A tyrosine in a loop of human SH3BGRL is the landmark of this site, along with a serine-rich loop and a helix bearing several charged side chains. The binder is an antibody Fv. All structures and binding changes here are computed predictions, not experimental observations.

Target: VIRVYIASSSGSTAIKKKQQDVLGFLEANKIGFEEKDIAANEENRKWMRENVPENSRPATGYPLPPQIFNESQYRGDYDAFFEARENNAVYAFLGLTAPPGSKEAEVQAKQQA

Starting Fv: VH: EVQLVESGAEVKKPGSSVKVSCKASGGTFSSYAISWVRQAPGQGPEWMGGIIPILGIAKYAPKFQGRVTITADDFAGTVYMELSSLRSEDTAMYYCARDEYWGSGMDVWGKGTTVTVSS VL: QSVLTQPPSVSAAPGQKVTISCSGSSSNIGNNYVSWYQQLPGTAPKLLIYDNNKRPSGIPDRFSGSKSGTSATLGITGLQTGDEANYYCGTWDSSLNAYVVFGGGTKLTVL

Co-folded model of the target and the binder:
Amino acid sequence: VIRVYIASSSGSTAIKKKQQDVLGFLEANKIGFEEKDIAANEENRKWMRENVPENSRPATGYPLPPQIFNESQYRGDYDAFFEARENNAVYAFLGLTAPPGSKEAEVQAKQQA
Amino acid sequence: EVQLVESGAEVKKPGSSVKVSCKASGGTFSSYAISWVRQAPGQGPEWMGGIIPILGIAKYAPKFQGRVTITADDFAGTVYMELSSLRSEDTAMYYCARDEYWGSGMDVWGKGTTVTVSS
Amino acid sequence: QSVLTQPPSVSAAPGQKVTISCSGSSSNIGNNYVSWYQQLPGTAPKLLIYDNNKRPSGIPDRFSGSKSGTSATLGITGLQTGDEANYYCGTWDSSLNAYVVFGGGTKLTVL
Repeated sequence: VIRVYIASSSGSTAIKKKQQDVLGFLEANKIGFEEKDIAANEENRKWMRENVPENSRPATGYPLPPQIFNESQYRGDYDAFFEARENNAVYAFLGLTAPPGSKEAEVQAKQQA
Repeated sequence: EVQLVESGAEVKKPGSSVKVSCKASGGTFSSYAISWVRQAPGQGPEWMGGIIPILGIAKYAPKFQGRVTITADDFAGTVYMELSSLRSEDTAMYYCARDEYWGSGMDVWGKGTTVTVSS
Repeated sequence: QSVLTQPPSVSAAPGQKVTISCSGSSSNIGNNYVSWYQQLPGTAPKLLIYDNNKRPSGIPDRFSGSKSGTSATLGITGLQTGDEANYYCGTWDSSLNAYVVFGGGTKLTVL
């Protein structure tokens, strides 16, 4: 299952928009997911810090939401998600199989020729 | 290099409140937690609470719950700590400190500011 | 009393080694990262060890940290007179109202 770590209490407009963009995409495409709120639950905050890879953290400071996992496997942050969406590669980014007949499945078929 | 600067020393009467500020040189606090730690003369440090400004997450030590409020102005790069209902035992050096995660390590400390509660 | 227990003092001669212990519980040291601080007289604490055993840039490798169960240890080798200070452990306590706790401190004397 896809897990998206978010901060419900964030005062940052940028973080709020990034979180909504990820969650809205998942909802619109009927991709099952769980929200993990790091503001309401300290265990979620600790887990996210421990499981975002060192090379995917800012040079200093706390890794910022949204952070995207498939089960316990790290998939990326917002920038990685945005890049995947721009390249019609979101299902691959999430570690999922693109639905048959989807735009992503068609793009992947053409690129493998 | 980041430096943290607390507001100036304060002398207060019992029953009043004090509000101390902490400002980061060269920028905002962005992704960091900022903690407030006090230290009475001859004693060890005591964590009062902290805030992660960009996430809107504030936490307080049980001893200070209800008397301390920690807020941030992320655009100004400033964190505030307000301690109410002051008592003589609140006389201490007050530090702000930067931490990537609460309890993992406070890597930058201010020089501290003295709050004296005279009776 | 401090939630984290440290010996009040330790001493050793220059060039020798000391260890400073920090004892806690499963809700703090057992399940959370430990940090260590040096405080020279009249100064703010300075981070020596974070995440149990890592050193920040600029801290020499004669300072080391370890953790086992609910106890943590700071090791200092090659003692110098400039190491004379108070040393504090710190960690997150994840009981009912999760918060940061410090040990009561250990005064190191270099004789």

Numbering is sequential along each chain, not by an antibody scheme, and binder residues are marked heavy or light. At the start, heavy Ser31, Leu55 and Tyr101 surround that tyrosine, target Tyr62. On the helix, light Asp51 forms a salt bridge with target Arg49.

Following light Asn31→Asp, Asn97→Ser and Tyr99→Gly, the Fv is predicted to bind about as tightly as the starting design, which remains the baseline. Light residue 31 hydrogen-bonds to target Lys46 through its backbone either way, and the new carboxylate finds no salt bridge. The other two positions make no lasting contact.

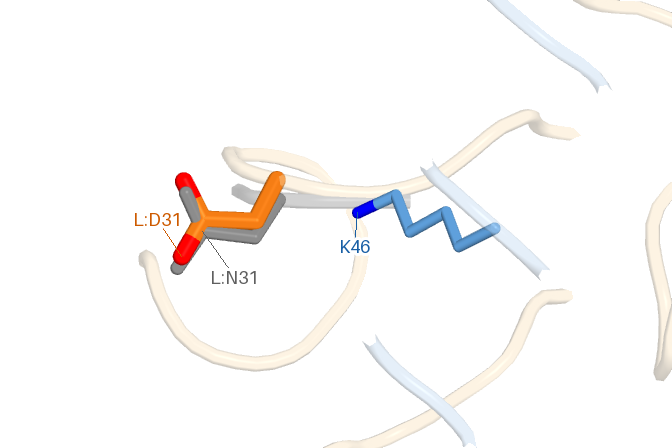
Light Asn31→Asp beside target Lys46, with the old side chain gray, the new one orange and the target blue. Only one of the repeated predictions is pictured each time, with dashes for its possible hydrogen bonds; the text follows the consensus of the predictions, so the two can differ.

Once light Ser94→Arg, Asn97→Ser and Tyr99→Gly are made, the predicted interaction is undermined. None of these CDR-L3 positions holds the target in the baseline, and the variant cannot be placed reliably, so contacts do not explain the loss.

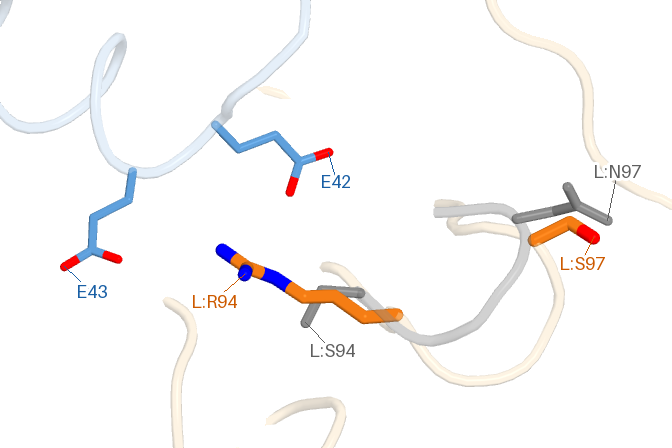
Light Ser94→Arg and Asn97→Ser near target Glu42 and Glu43, with the old binder overlaid on the new pose.

Heavy Gly50→Glu with light Asn97→Ser and Tyr99→Gly is expected to give a better binder, and all three enter the baseline. Heavy Glu50 puts an acid just within reach of target Arg45, while heavy Leu55 gains contact with target Ile38 and heavy Trp102 with target Tyr62. The light mutations stay clear of the target, so filling the space at heavy 50 is a plausible cause, though it is not tested alone.

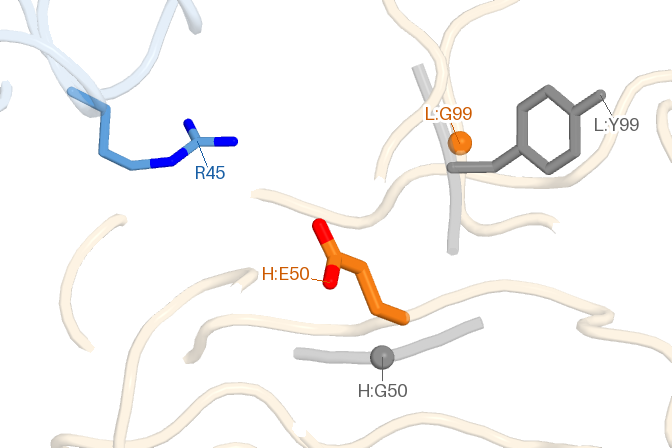
Heavy Gly50→Glu and light Tyr99→Gly, with target Arg45.

Heavy Glu50→Gly and Trp102→Tyr, applied to this baseline, yield a far looser predicted binder. The tryptophan lies against target Arg45, Tyr62 and Leu64, a surface that a smaller ring may cover poorly. With two mutations and no dependable pose, that remains an inference.

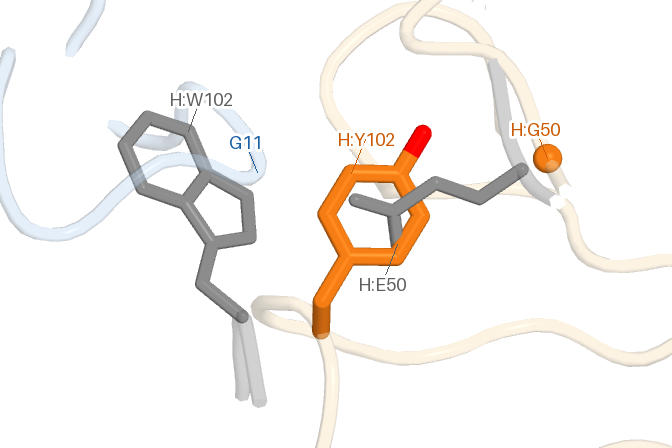
Heavy Trp102→Tyr and Glu50→Gly with target Gly11, the old binder superimposed on the new pose.

Incorporating heavy Ser31→Asn, Glu50→Trp and Lys59→Asn leaves predicted affinity about the same, and the baseline stands. Heavy Asn31 reaches target Thr60, Gly61 and Tyr62 as well as Leu64, but only brushes them. Heavy Trp50 grazes target Arg45 as the glutamate does, suggesting that the charge is dispensable. Heavy 59 has no stable partner.

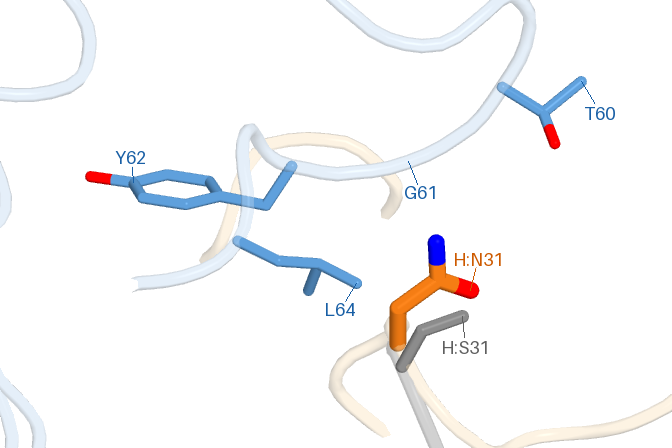
Heavy Ser31→Asn beside target Thr60, Gly61, Tyr62 and Leu64.

Predicted affinity after heavy Glu50→Gly and Leu55→Tyr is sharply reduced. Heavy Leu55 rests against target Ile38 while its backbone hydrogen-bonds to target Ser9 and Ser10. A bulkier tyrosine could upset that close fit, but the variant's pose is uncertain and the return to glycine may contribute.

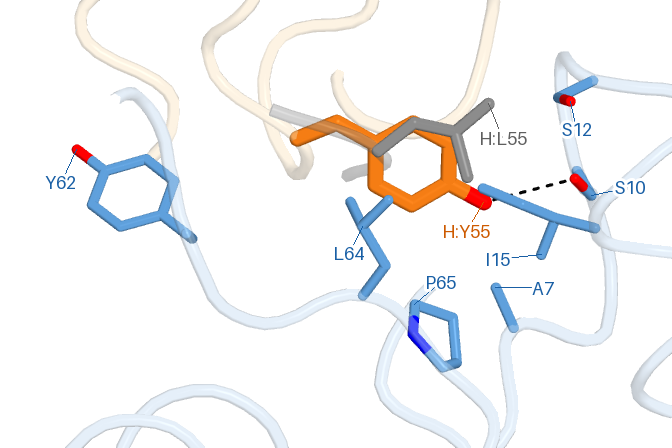
Heavy Leu55→Tyr among target Ser10, Ile15, Tyr62 and Pro65, with the old binder laid over the new pose.

Following heavy Ser30→Asn, Ser31→Thr and Glu50→Gly, the Fv is expected to bind less tightly. Heavy Thr31 sits more firmly on target Leu64, and heavy 30 stays out of contact. However, heavy 50 no longer reaches target Arg45, and heavy Trp102 loses target Arg45 and Tyr62. A side chain at heavy 50 may therefore help seat that tryptophan.

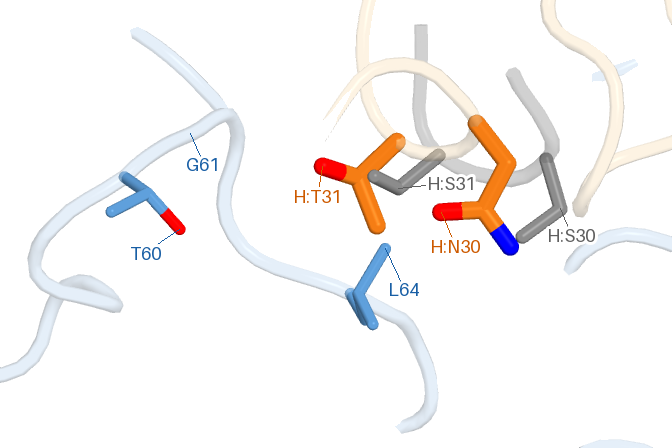
Heavy Ser31→Thr and Ser30→Asn near target Thr60, Gly61 and Leu64.

Once heavy Ser31→Asn, Glu50→Trp, Lys59→Asn and Gly103→Asp are made, the modelled interaction is strengthened, and all four are kept. The first three were neutral together, which points to heavy Asp103 in this background. Where glycine makes no contact, its carboxylate forms a salt bridge with target Arg49, whose guanidinium can engage more than one acid. Heavy Asn31 also now hydrogen-bonds to the backbone of target Thr60 and Tyr62.

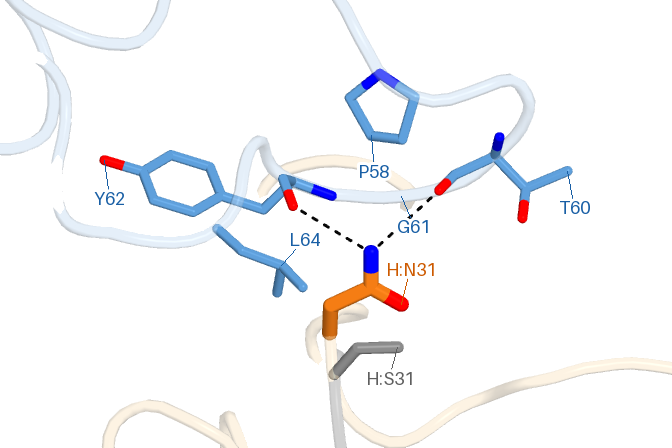
Heavy Ser31→Asn with target Pro58, Thr60, Gly61, Tyr62 and Leu64.

Heavy Asn31→Ile and Ile57→Asn with light Asp51→Gln are computed to make a far worse binder, with no trustworthy pose. Each removes something plausibly useful: side-chain hydrogen bonding to the target's Tyr62 loop, a hydrophobic contact with target Ala39 and Arg45, and a salt bridge to target Arg49, respectively. Their shares cannot be separated.

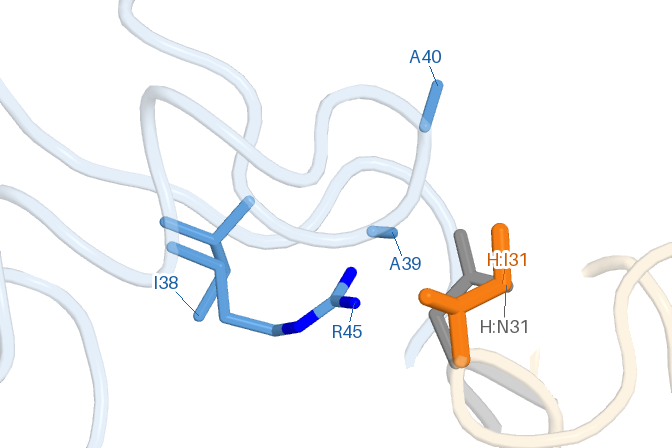
Heavy Asn31→Ile with target Ile38, Ala39, Ala40 and Arg45, the old binder overlaid on the new pose.

Heavy Ser35→His, Ile52→Phe and Asn59→Lys, applied together, yield a slightly tighter predicted binder and a new baseline. Heavy Phe52 reaches target Tyr62, which the isoleucine does not, giving that ring an aromatic neighbour. Heavy 35 and 59 stay off the target. Heavy Ser104 gains a hydrogen bond to target Arg49, but heavy Asn31 loses some of its hold on the loop, perhaps limiting the gain.

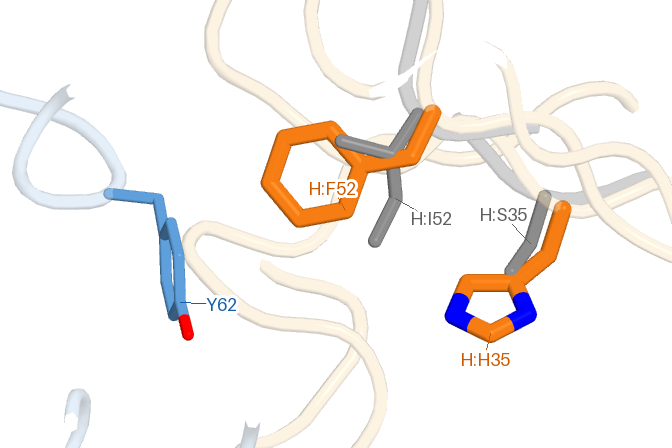
Heavy Ile52→Phe and Ser35→His, with target Tyr62.

Incorporating heavy Gly27→Phe, Thr28→Pro and Asn31→Arg with light Ser94→Thr is predicted to boost affinity, and all four carry forward. Heavy Arg31 trades hydrogen bonds to the loop for packing against target Leu64, and light 94 gives up its hydrogen bond to target Glu42. These contacts do not readily explain the gain. Heavy Phe27 and Pro28 make no persistent contact, though they might shape CDR-H1.

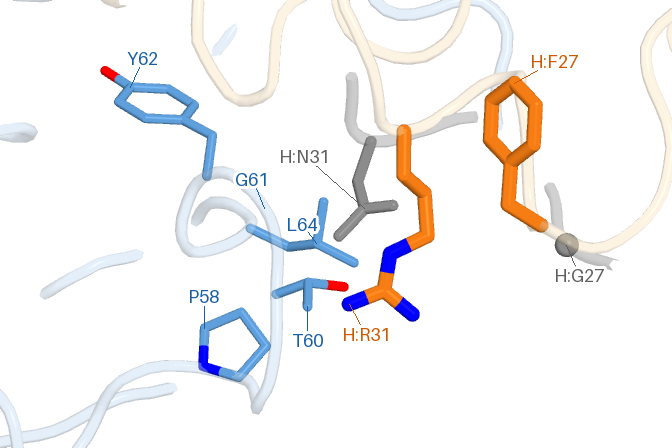
Heavy Asn31→Arg and Gly27→Phe near target Pro58, Thr60, Tyr62 and Leu64.

Computed affinity after heavy Pro28→Thr and light Asn32→His is slightly reduced. Light 32 only skims target Lys46 with either side chain, and heavy 28 remains out of contact, so the interface offers no clear reason.

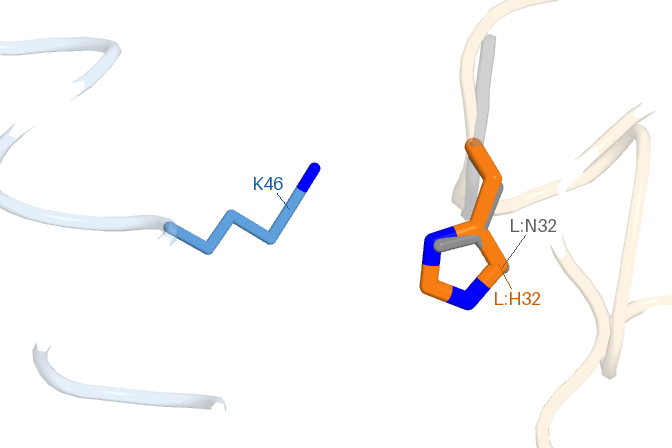
Light Asn32→His beside target Lys46.

Following heavy Ser104→Trp, the Fv is predicted to bind far less tightly. The indole presses against target Arg49, which the serine merely brushes, but heavy Tyr101 loses its hydrogen bond to target Arg57, heavy Glu100 its packing against target Gly61, and heavy Arg31 its contact with target Leu64. The bulk seems to shift the interface, and new contacts elsewhere do not compensate.

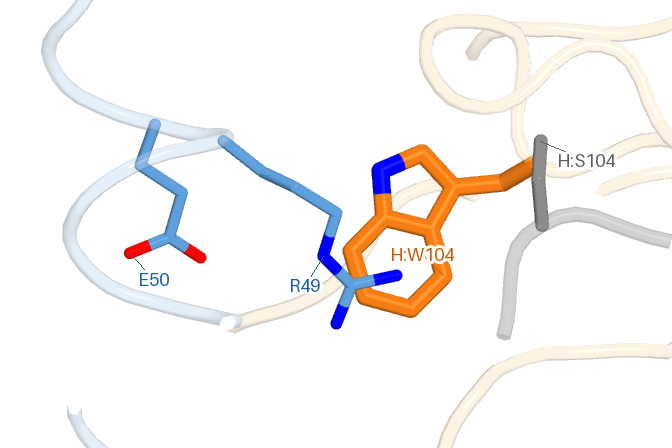
Heavy Ser104→Trp beside target Arg49 and Glu50.

Once heavy Pro28→Thr and Ile54→Phe are made, the modelled interaction is severely undermined. Heavy Phe54 keeps the isoleucine's contacts with target Ser10, Ile15 and Leu64 and extends onto target Tyr62 and Pro65, exactly the residues heavy Leu55 loses. The ring probably crowds out its neighbour, since the earlier variant containing heavy Pro28→Thr slips only slightly.

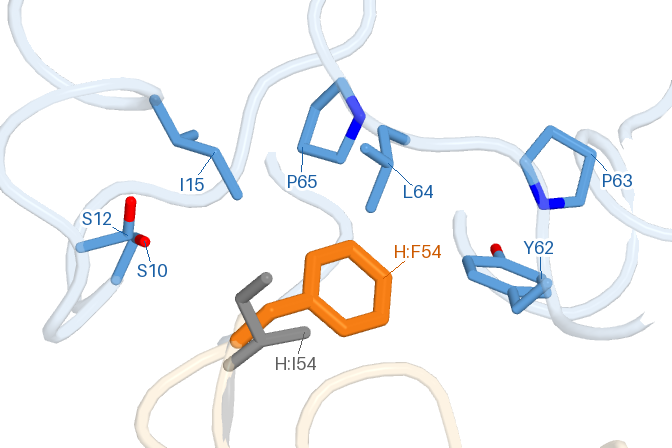
Heavy Ile54→Phe among target Ser10, Ile15, Tyr62, Leu64 and Pro65.

Light Trp92→Asn is expected to give a worse binder. The tryptophan both lies against target Glu42 and hydrogen-bonds to it, and asparagine, apparently too short, does neither. Heavy Trp50 also loses target Arg45. A new salt bridge between heavy Lys59 and target Glu42 does not make up the difference.

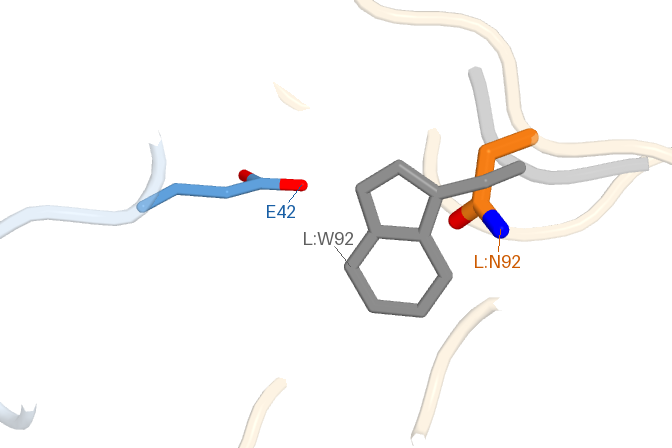
Light Trp92→Asn beside target Glu42.

The best design overall is the baseline set by the variant that introduces heavy Arg31, and it is predicted to bind far better than the start. It carries heavy Gly27→Phe, Thr28→Pro, Ser31→Arg, Ser35→His, Gly50→Trp, Ile52→Phe and Gly103→Asp, plus light Ser94→Thr, Asn97→Ser and Tyr99→Gly.

Final Fv: VH: EVQLVESGAEVKKPGSSVKVSCKASGFPFSRYAIHWVRQAPGQGPEWMGWIFPILGIAKYAPKFQGRVTITADDFAGTVYMELSSLRSEDTAMYYCARDEYWDSGMDVWGKGTTVTVSS VL: QSVLTQPPSVSAAPGQKVTISCSGSSSNIGNNYVSWYQQLPGTAPKLLIYDNNKRPSGIPDRFSGSKSGTSATLGITGLQTGDEANYYCGTWDTSLSAGVVFGGGTKLTVL

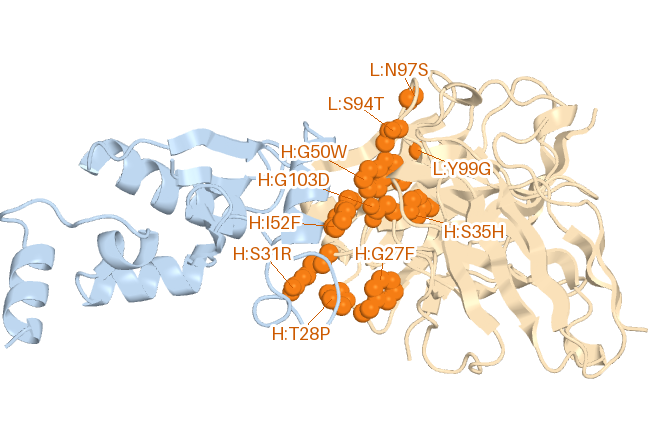
The final complex, with the target pale blue, the binder pale orange and side chains that differ from the start as orange spheres.

Against this target, the predictions favor acids at heavy 103 and light 51 to pair with target Arg49, and aromatics at heavy 52, 101 and 102 around target Tyr62. They favor keeping aliphatic side chains at heavy 54, 55 and 57, where CDR-H2 meets hydrophobic target residues and bonds through its backbone to target Ser9 and Ser10. Tryptophan at light 92 suits target Glu42, and either glutamate or tryptophan at heavy 50 can reach target Arg45. Heavy 31 accepts several polar side chains.

They argue against bulk at heavy 104 and a short side chain at light 92. On evidence from combined mutations, they also disfavor rings at heavy 54 or 55 and glycine at heavy 50. A larger side chain that touches more of the target can still lower predicted affinity when its neighbours lose their own contacts.